# Substitutions in a nanobody against a Vulcanimicrobiota cytoplasmic protein

The target is a cytoplasmic protein from a Vulcanimicrobiota bacterium, or possibly one domain of it. The site is a stretch of β-strands with a neighbouring loop and helix, where hydrophobic side chains lie among charged ones.

Target sequence: MSVRFVSEPLLAAGAEYVTSPALSQGEPLLPRRFRWRNEELTIAEVTSTRRSTKDDRGDEYLAKHWYEVRLADGRDALIYFDRKVKRGVPRWWLYSIRSAD

Starting nanobody: QVQLQESGGGLVQAGDSLRLSCAASGRIFSVISMGWFRQAPGKEREFVAGIYLNSGRTHYADFVKGRFTISRDNVKNTVYLQMNSLKPEDTAVYYCAAQDLRDFRGGSGGYAYWGQGTQVTVSS

Predicted structure:
Amino acid sequence: MSVRFVSEPLLAAGAEYVTSPALSQGEPLLPRRFRWRNEELTIAEVTSTRRSTKDDRGDEYLAKHWYEVRLADGRDALIYFDRKVKRGVPRWWLYSIRSAD
Amino acid sequence: QVQLQESGGGLVQAGDSLRLSCAASGRIFSVISMGWFRQAPGKEREFVAGIYLNSGRTHYADFVKGRFTISRDNVKNTVYLQMNSLKPEDTAVYYCAAQDLRDFRGGSGGYAYWGQGTQVTVSS
Repeated sequence: MSVRFVSEPLLAAGAEYVTSPALSQGEPLLPRRFRWRNEELTIAEVTSTRRSTKDDRGDEYLAKHWYEVRLADGRDALIYFDRKVKRGVPRWWLYSIRSAD
Repeated sequence: QVQLQESGGGLVQAGDSLRLSCAASGRIFSVISMGWFRQAPGKEREFVAGIYLNSGRTHYADFVKGRFTISRDNVKNTVYLQMNSLKPEDTAVYYCAAQDLRDFRGGSGGYAYWGQGTQVTVSS
């Protein structure tokens, strides 16, 4: 089982959003599909979410919304939305991706 | 769900160098940082060095800054601790540890996964 830590931008592909019991109000709407490199990643399931807290001390994960997802092709991924980016910088990022074995 | 395996420990002389390795396996895709701790007999476990896997940003305890360097290989899912200018006071069991995003609570260490440790002994 292979995991890659990539920390690369994702581009929303299309206008469809994921609906899931794992998602709560107040979180960014999660696109169903993303473009990453030469691939399209389609989210099949959201397995967990987490919001970075405000009580840390300079943690670089502050102000992010994290999504653990299962992709339609069986891979797992950790995606985040960065609430604090400069203009022109993508807000959606692929943190890591695990191949299906 | 995360397995950590240390290697590279041993017996060396004061002034020598060692490189510790920690290979991570299992459900590691939500691991956000890895680090090294040490524990000498009769002492509490103490932080040595840490690294964030996305940025490569490093943090060091004051007592080892300048002598030890933490690094990572994201292809091998391995972190290293290069220990230079070793002193008898560095004698301890060195543990690899990992912080998972799910266990991150702010303000705490939050290291949920630990290796079995590797002994480093520095003779005078």

Every structure and every effect on binding here comes from computational prediction, not measurement. Residues are numbered sequentially along each chain, not by an antibody scheme.

At the start, the binder's CDR1 lies over target Val3, Phe5 and Leu78 and hydrogen-bonds through its backbone to Tyr95 and Ser96. CDR2 gathers around target Glu60 and Tyr61, while CDR3 reaches target Arg50, Asp59, Trp66 and Glu68. Each mutant is built on and compared with the best design so far, called the working design.

## p.Phe104Leu

In CDR3, p.Phe104Leu is predicted to leave binding about the same. The phenylalanine rests against target Asp59, whereas leucine meets target Tyr61, and binder Ile32 loses its backbone hydrogen bond to that tyrosine. The exchanges seem to balance, and Phe104 stays.

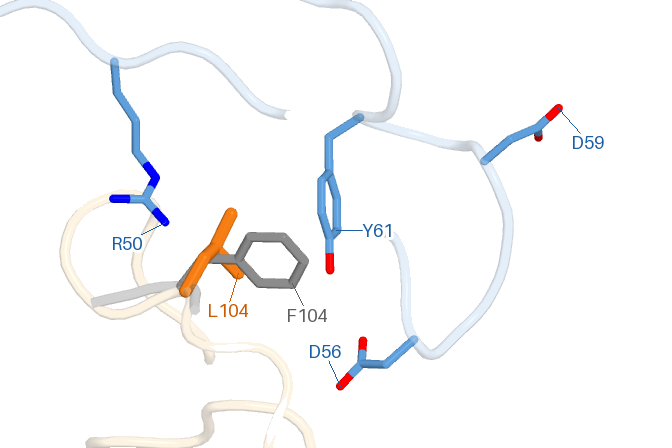
The p.Phe104Leu substitution, with the old side chain gray, the new one orange, and target Arg50, Asp59 and Tyr61 blue. Each close-up shows one of several predicted models, with close polar atoms joined by dashes; some don't hold up in repeat predictions, and the text doesn't count them.

## p.Ile32Trp

The CDR1 substitution p.Ile32Trp is predicted to weaken binding greatly. Isoleucine sits against target Tyr61 and hydrogen-bonds to it through the backbone, but the mutant cannot be placed reliably on the target. The indole may be too bulky for this spot, and it is dropped.

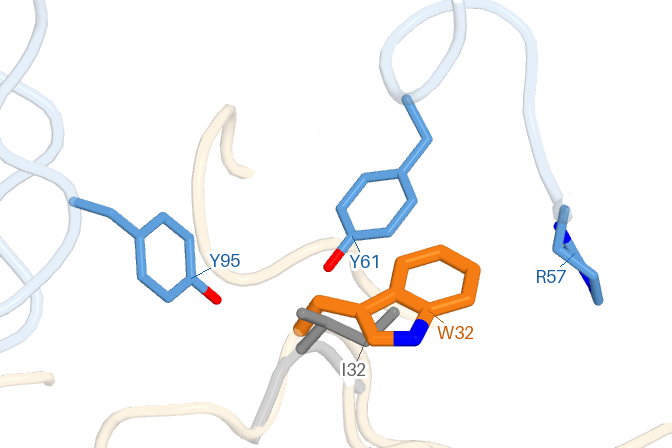
Binder p.Ile32Trp beside target Arg57, Tyr61 and Tyr95.

## p.Leu53Trp

With p.Leu53Trp in CDR2, predicted binding hardly changes. Either side chain leans on target Phe5. Binder Asn54 picks up target Phe5 and Ser7, but binder Ile28 and Phe29 let go of target Val3. With no net benefit from the larger residue, leucine remains.

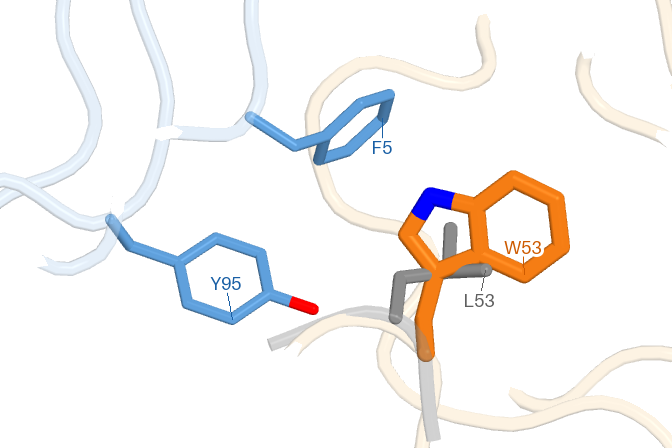
Binder p.Leu53Trp with target Phe5 and Tyr95.

## p.Phe104Tyr

Back in CDR3, p.Phe104Tyr is predicted to strengthen binding greatly. Where phenylalanine only touches target Asp59, tyrosine also hydrogen-bonds to it, lies against the target's helical Tyr61 and Leu62, and makes a backbone hydrogen bond to target Arg50. A hydroxyl is a good donor for a carboxylate, and it probably anchors the ring.

CDR2 adjusts too: binder Arg57 forms a salt bridge with target Glu60, which loses its hydrogen bond from binder Ser55, and binder Asn54 bonds to target Ser7. This mutant becomes the working design.

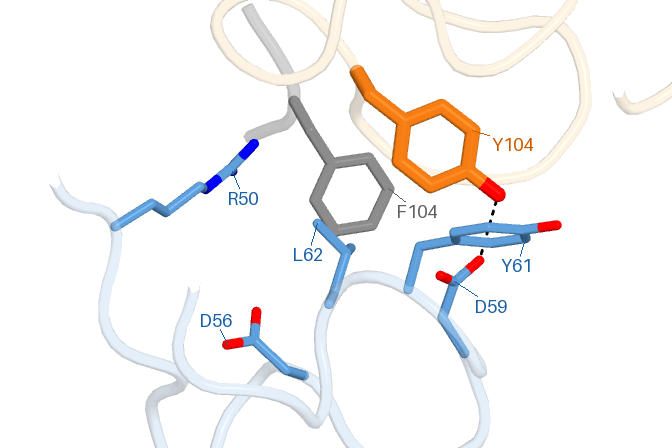
Binder p.Phe104Tyr among target Arg50, Asp59, Tyr61 and Leu62.

## p.Arg102Thr

Nearby in CDR3, p.Arg102Thr is predicted to weaken binding severely. Arginine forms a salt bridge with target Glu68, which a short, neutral threonine cannot reproduce. That loss is a plausible cause, although the mutant gives no trustworthy complex to inspect. Arg102 is kept.

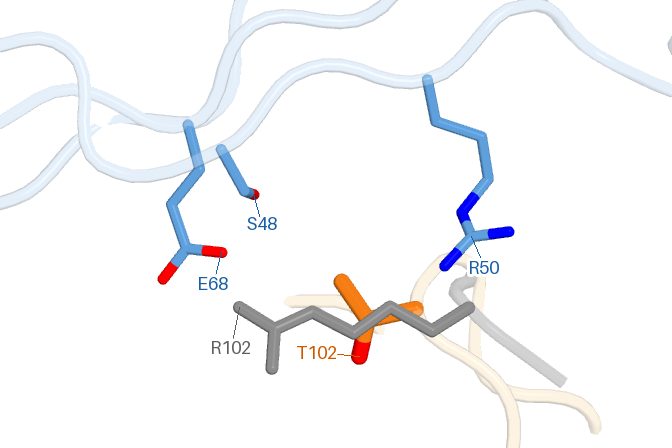
Binder p.Arg102Thr near target Ser48, Arg50 and Glu68.

## p.Tyr104Trp

A large weakening of binding is predicted for p.Tyr104Trp. Tryptophan lies against target Arg50, giving up tyrosine's hydrogen bonds and its contacts with target Asp59, Tyr61 and Leu62. An aromatic ring alone is apparently not enough, and tyrosine stays.

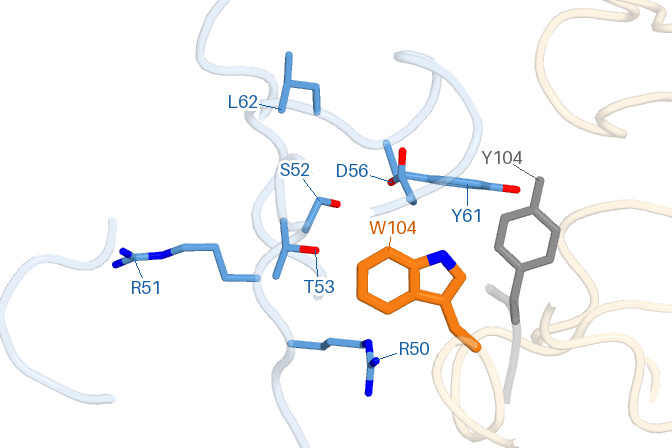
Binder p.Tyr104Trp with target Arg50, Asp56, Tyr61 and Leu62.

## p.Tyr52Ile

In CDR2, p.Tyr52Ile is predicted to weaken binding sharply. Binder Tyr52 rests against target Tyr61, and with isoleucine no dependable binding position emerges. A branched aliphatic group may be a poor substitute for ring-to-ring contact. The substitution is discarded.

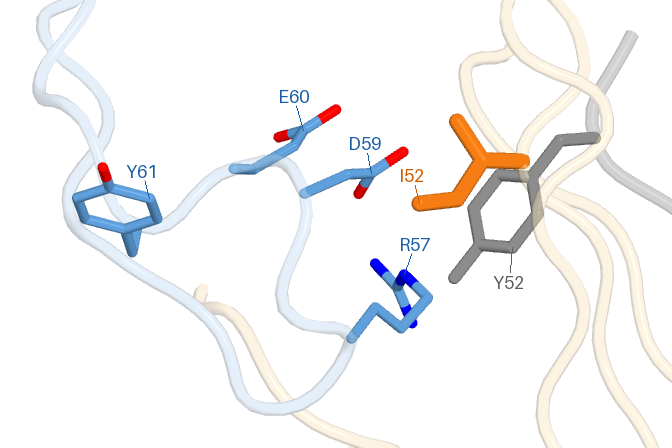
Binder p.Tyr52Ile beside target Asp59, Glu60 and Tyr61.

## p.Arg102Tyr

The p.Arg102Tyr substitution is predicted to weaken binding. Tyrosine touches target Ser48 and still reaches target Glu68, but a neutral hydrogen bond replaces the salt bridge. Taken with threonine's larger loss, this suggests that both reach and positive charge matter, and arginine is retained.

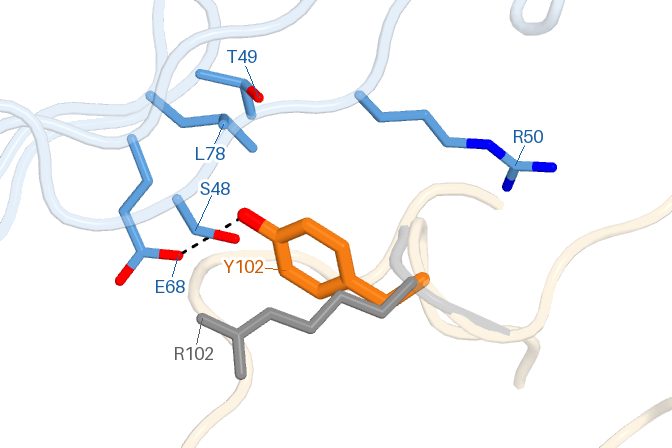
Binder p.Arg102Tyr among target Ser48, Arg50, Glu68 and Leu78.

## p.Tyr104Lys

Binding is predicted to weaken greatly with p.Tyr104Lys. The tyrosine's contacts disappear, and lysine brings its positive charge close to target Arg50 instead of pairing with target Asp59. The nanobody shifts, with CDR2 making new contacts to target Glu60. Repulsion and the missing ring probably both contribute, and the mutant is set aside.

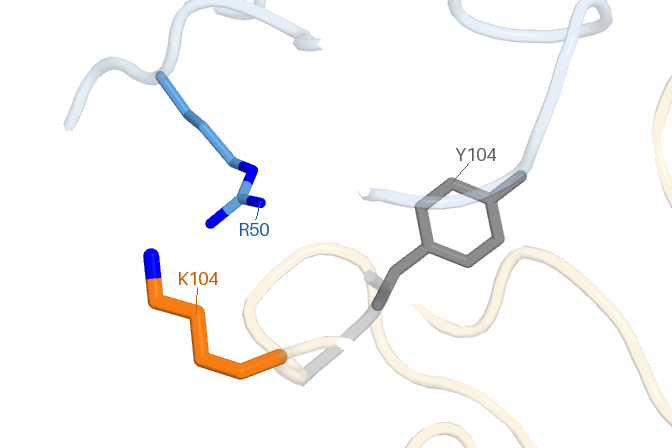
Binder p.Tyr104Lys and target Arg50, with the old binder superimposed on the new pose.

## p.Ile32Phe

In CDR1, p.Ile32Phe is predicted to weaken binding drastically. Isoleucine by now lies against target Tyr61 and Tyr95, while the mutant's placement is too uncertain to read. As with tryptophan, a rigid ring seems not to fit, despite the aromatic neighbours. Ile32 stays.

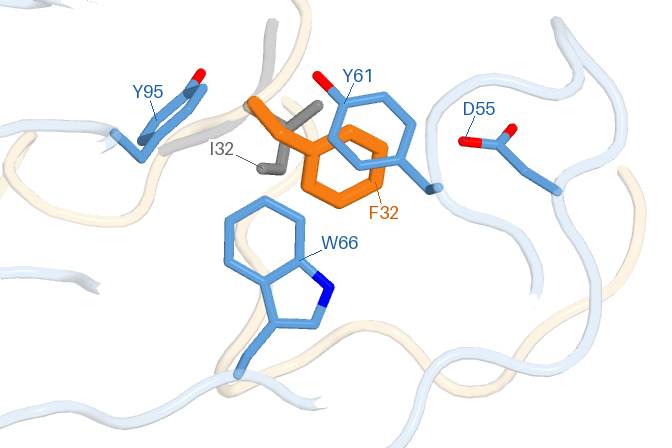
Binder p.Ile32Phe with target Tyr61, Trp66 and Tyr95.

## p.Leu101Val

Shortening a CDR3 side chain with p.Leu101Val is predicted to strengthen binding. Valine keeps leucine's backbone hydrogen bond to target Arg50 and its contacts with target Trp66 and Leu78, so its own partners do not explain the gain.

The smaller residue may let CDR1 settle, since binder Ile32 gains contact with target Trp66 and a backbone hydrogen bond to target Tyr95. In exchange, binder Phe29 leaves target Leu78, and binder Asp100 approaches the like-charged target Glu68. Val101 joins Tyr104 in the working design.

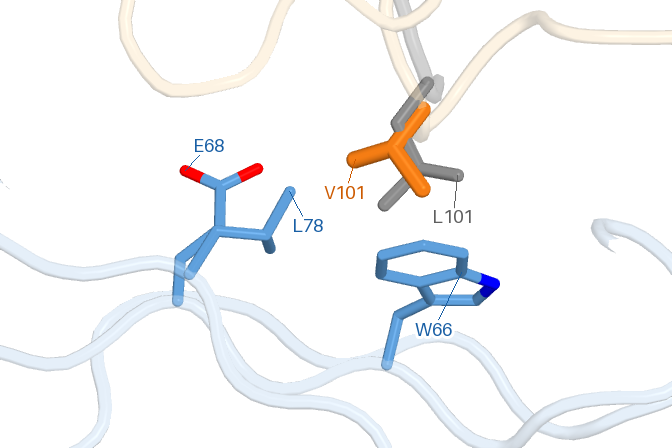
Binder p.Leu101Val near target Trp66, Glu68 and Leu78.

## p.Arg105Trp

Further along CDR3, p.Arg105Trp is predicted to weaken binding greatly. Binder Arg105 sits near target Arg50, so removing its charge might look helpful, yet the mutant yields no credible complex. The contacts do not explain this, and the arginine is kept.

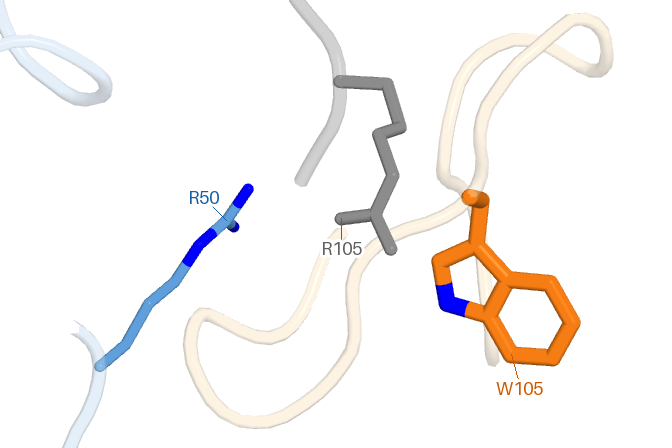
Binder p.Arg105Trp and target Arg50, with the mutant superimposed on the earlier design's pose.

## p.Tyr52Ile with Val101 in place

On the updated working design, p.Tyr52Ile is again predicted to weaken binding sharply. It removes the ring that meets target Tyr61, and once more the nanobody cannot be positioned with confidence. Val101 evidently does not compensate, so Tyr52 remains.

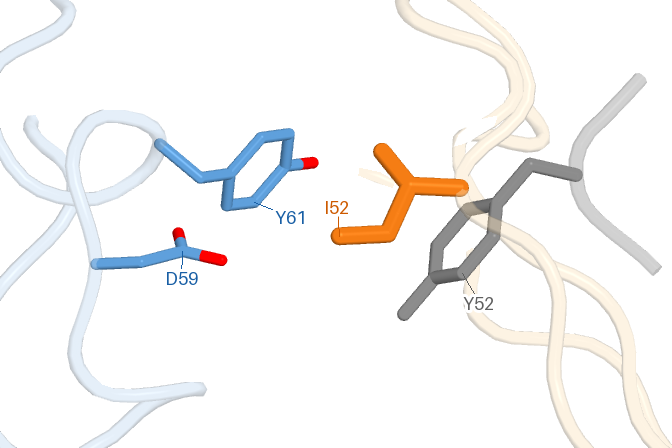
Binder p.Tyr52Ile with target Asp59 and Tyr61.

## p.Ile32Met

For p.Ile32Met, the prediction is much weaker binding. Methionine keeps target Tyr61 but loses Trp66 and Tyr95, including the backbone hydrogen bond. Binder Val101 also loses its hold on target Arg50 and Leu78. With a flexible chain and both rings faring badly, isoleucine's compact, β-branched shape seems to matter beyond its hydrophobicity, and it is retained.

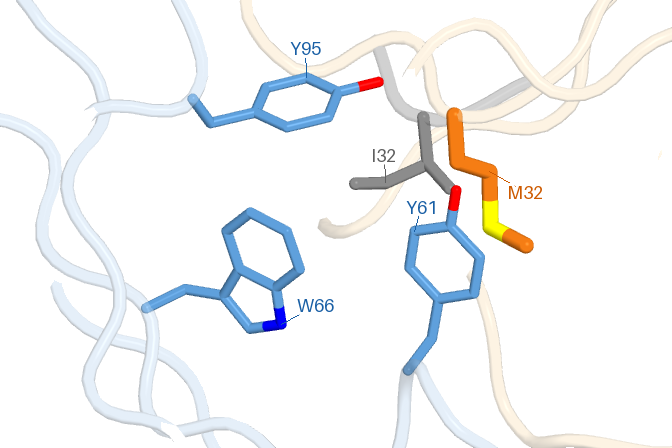
Binder p.Ile32Met among target Tyr61, Trp66 and Tyr95.

## p.Asn54Asp

In CDR2, p.Asn54Asp is predicted to strengthen binding. Aspartate preserves the hydrogen bonds to target Ser7 and Tyr61 and the contact with Tyr95, and now also nestles against both hydrogen-bond partners. Binder Phe29 regains target Leu78. A carboxylate probably accepts bonds from these hydroxyls better than the similarly sized amide does. Asp54 is carried forward.

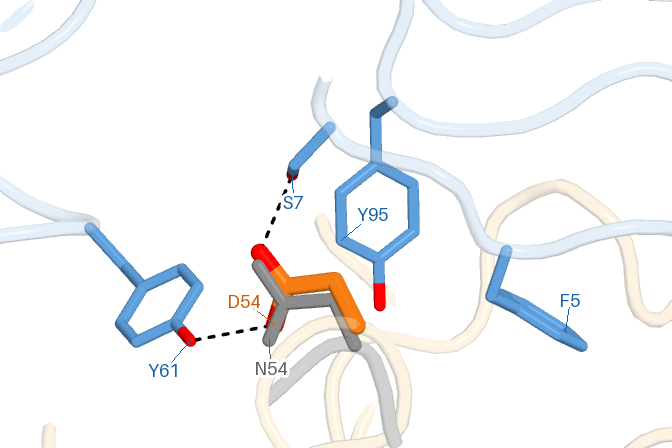
Binder p.Asn54Asp with target Phe5, Ser7, Tyr61 and Tyr95.

## p.Phe29Tyr

Adding a hydroxyl in CDR1 with p.Phe29Tyr leaves predicted binding essentially unchanged. The ring still meets target Val3, Glu68, Asp76 and Ala77, gaining a hydrogen bond to Glu68 but losing Leu78. The new bond may only repay that loss and the cost of stripping water from the hydroxyl. Phe29 stays.

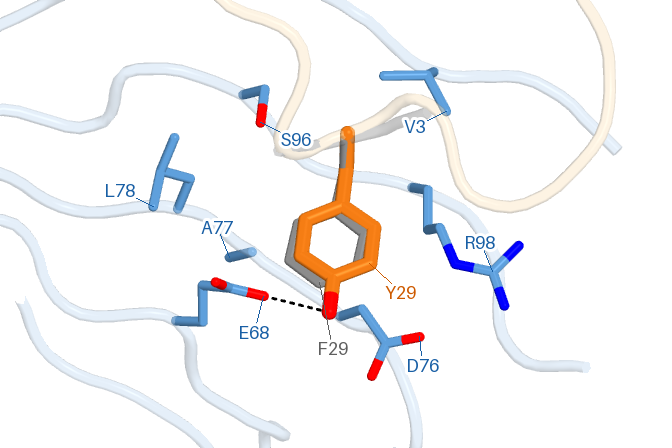
Binder p.Phe29Tyr among target Val3, Glu68, Asp76, Ala77 and Leu78.

## The resulting design

The best design carries p.Asn54Asp, p.Leu101Val and p.Phe104Tyr. It is predicted to bind far more strongly than the starting nanobody, and its interface is modelled with confidence.

Final sequence: QVQLQESGGGLVQAGDSLRLSCAASGRIFSVISMGWFRQAPGKEREFVAGIYLDSGRTHYADFVKGRFTISRDNVKNTVYLQMNSLKPEDTAVYYCAAQDVRDYRGGSGGYAYWGQGTQVTVSS

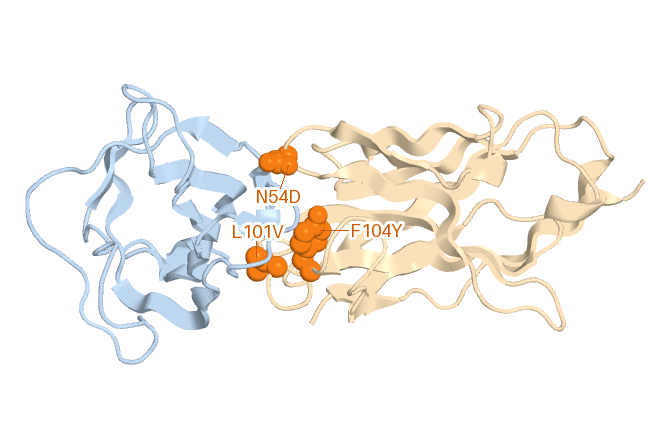
The whole final complex, with the target pale blue, the binder pale orange, and side chains that differ from the start as orange spheres.

## What this target wants from a binder

The predictions favor a binder that surrounds target Tyr61 with closely fitted side chains: isoleucine at 32, tyrosine at 52, aspartate at 54 to accept hydrogen bonds, and tyrosine at 104 to donate one to target Asp59. Over the strands, they favor a small hydrophobic valine at 101 against target Trp66 and Leu78, and a long, positive arginine at 102 opposite target Glu68. There is more latitude at binder position 29, which takes phenylalanine or tyrosine, and at 53, which takes leucine or tryptophan.

On the binder, the predictions argue against rings or methionine at 32, isoleucine at 52, loss of the charge at 102, tryptophan or lysine at 104, and tryptophan at 105. The modelled gains all come from small adjustments to residues already at the interface: an added hydroxyl, a trimmed methylene, and an amide turned into a carboxylate.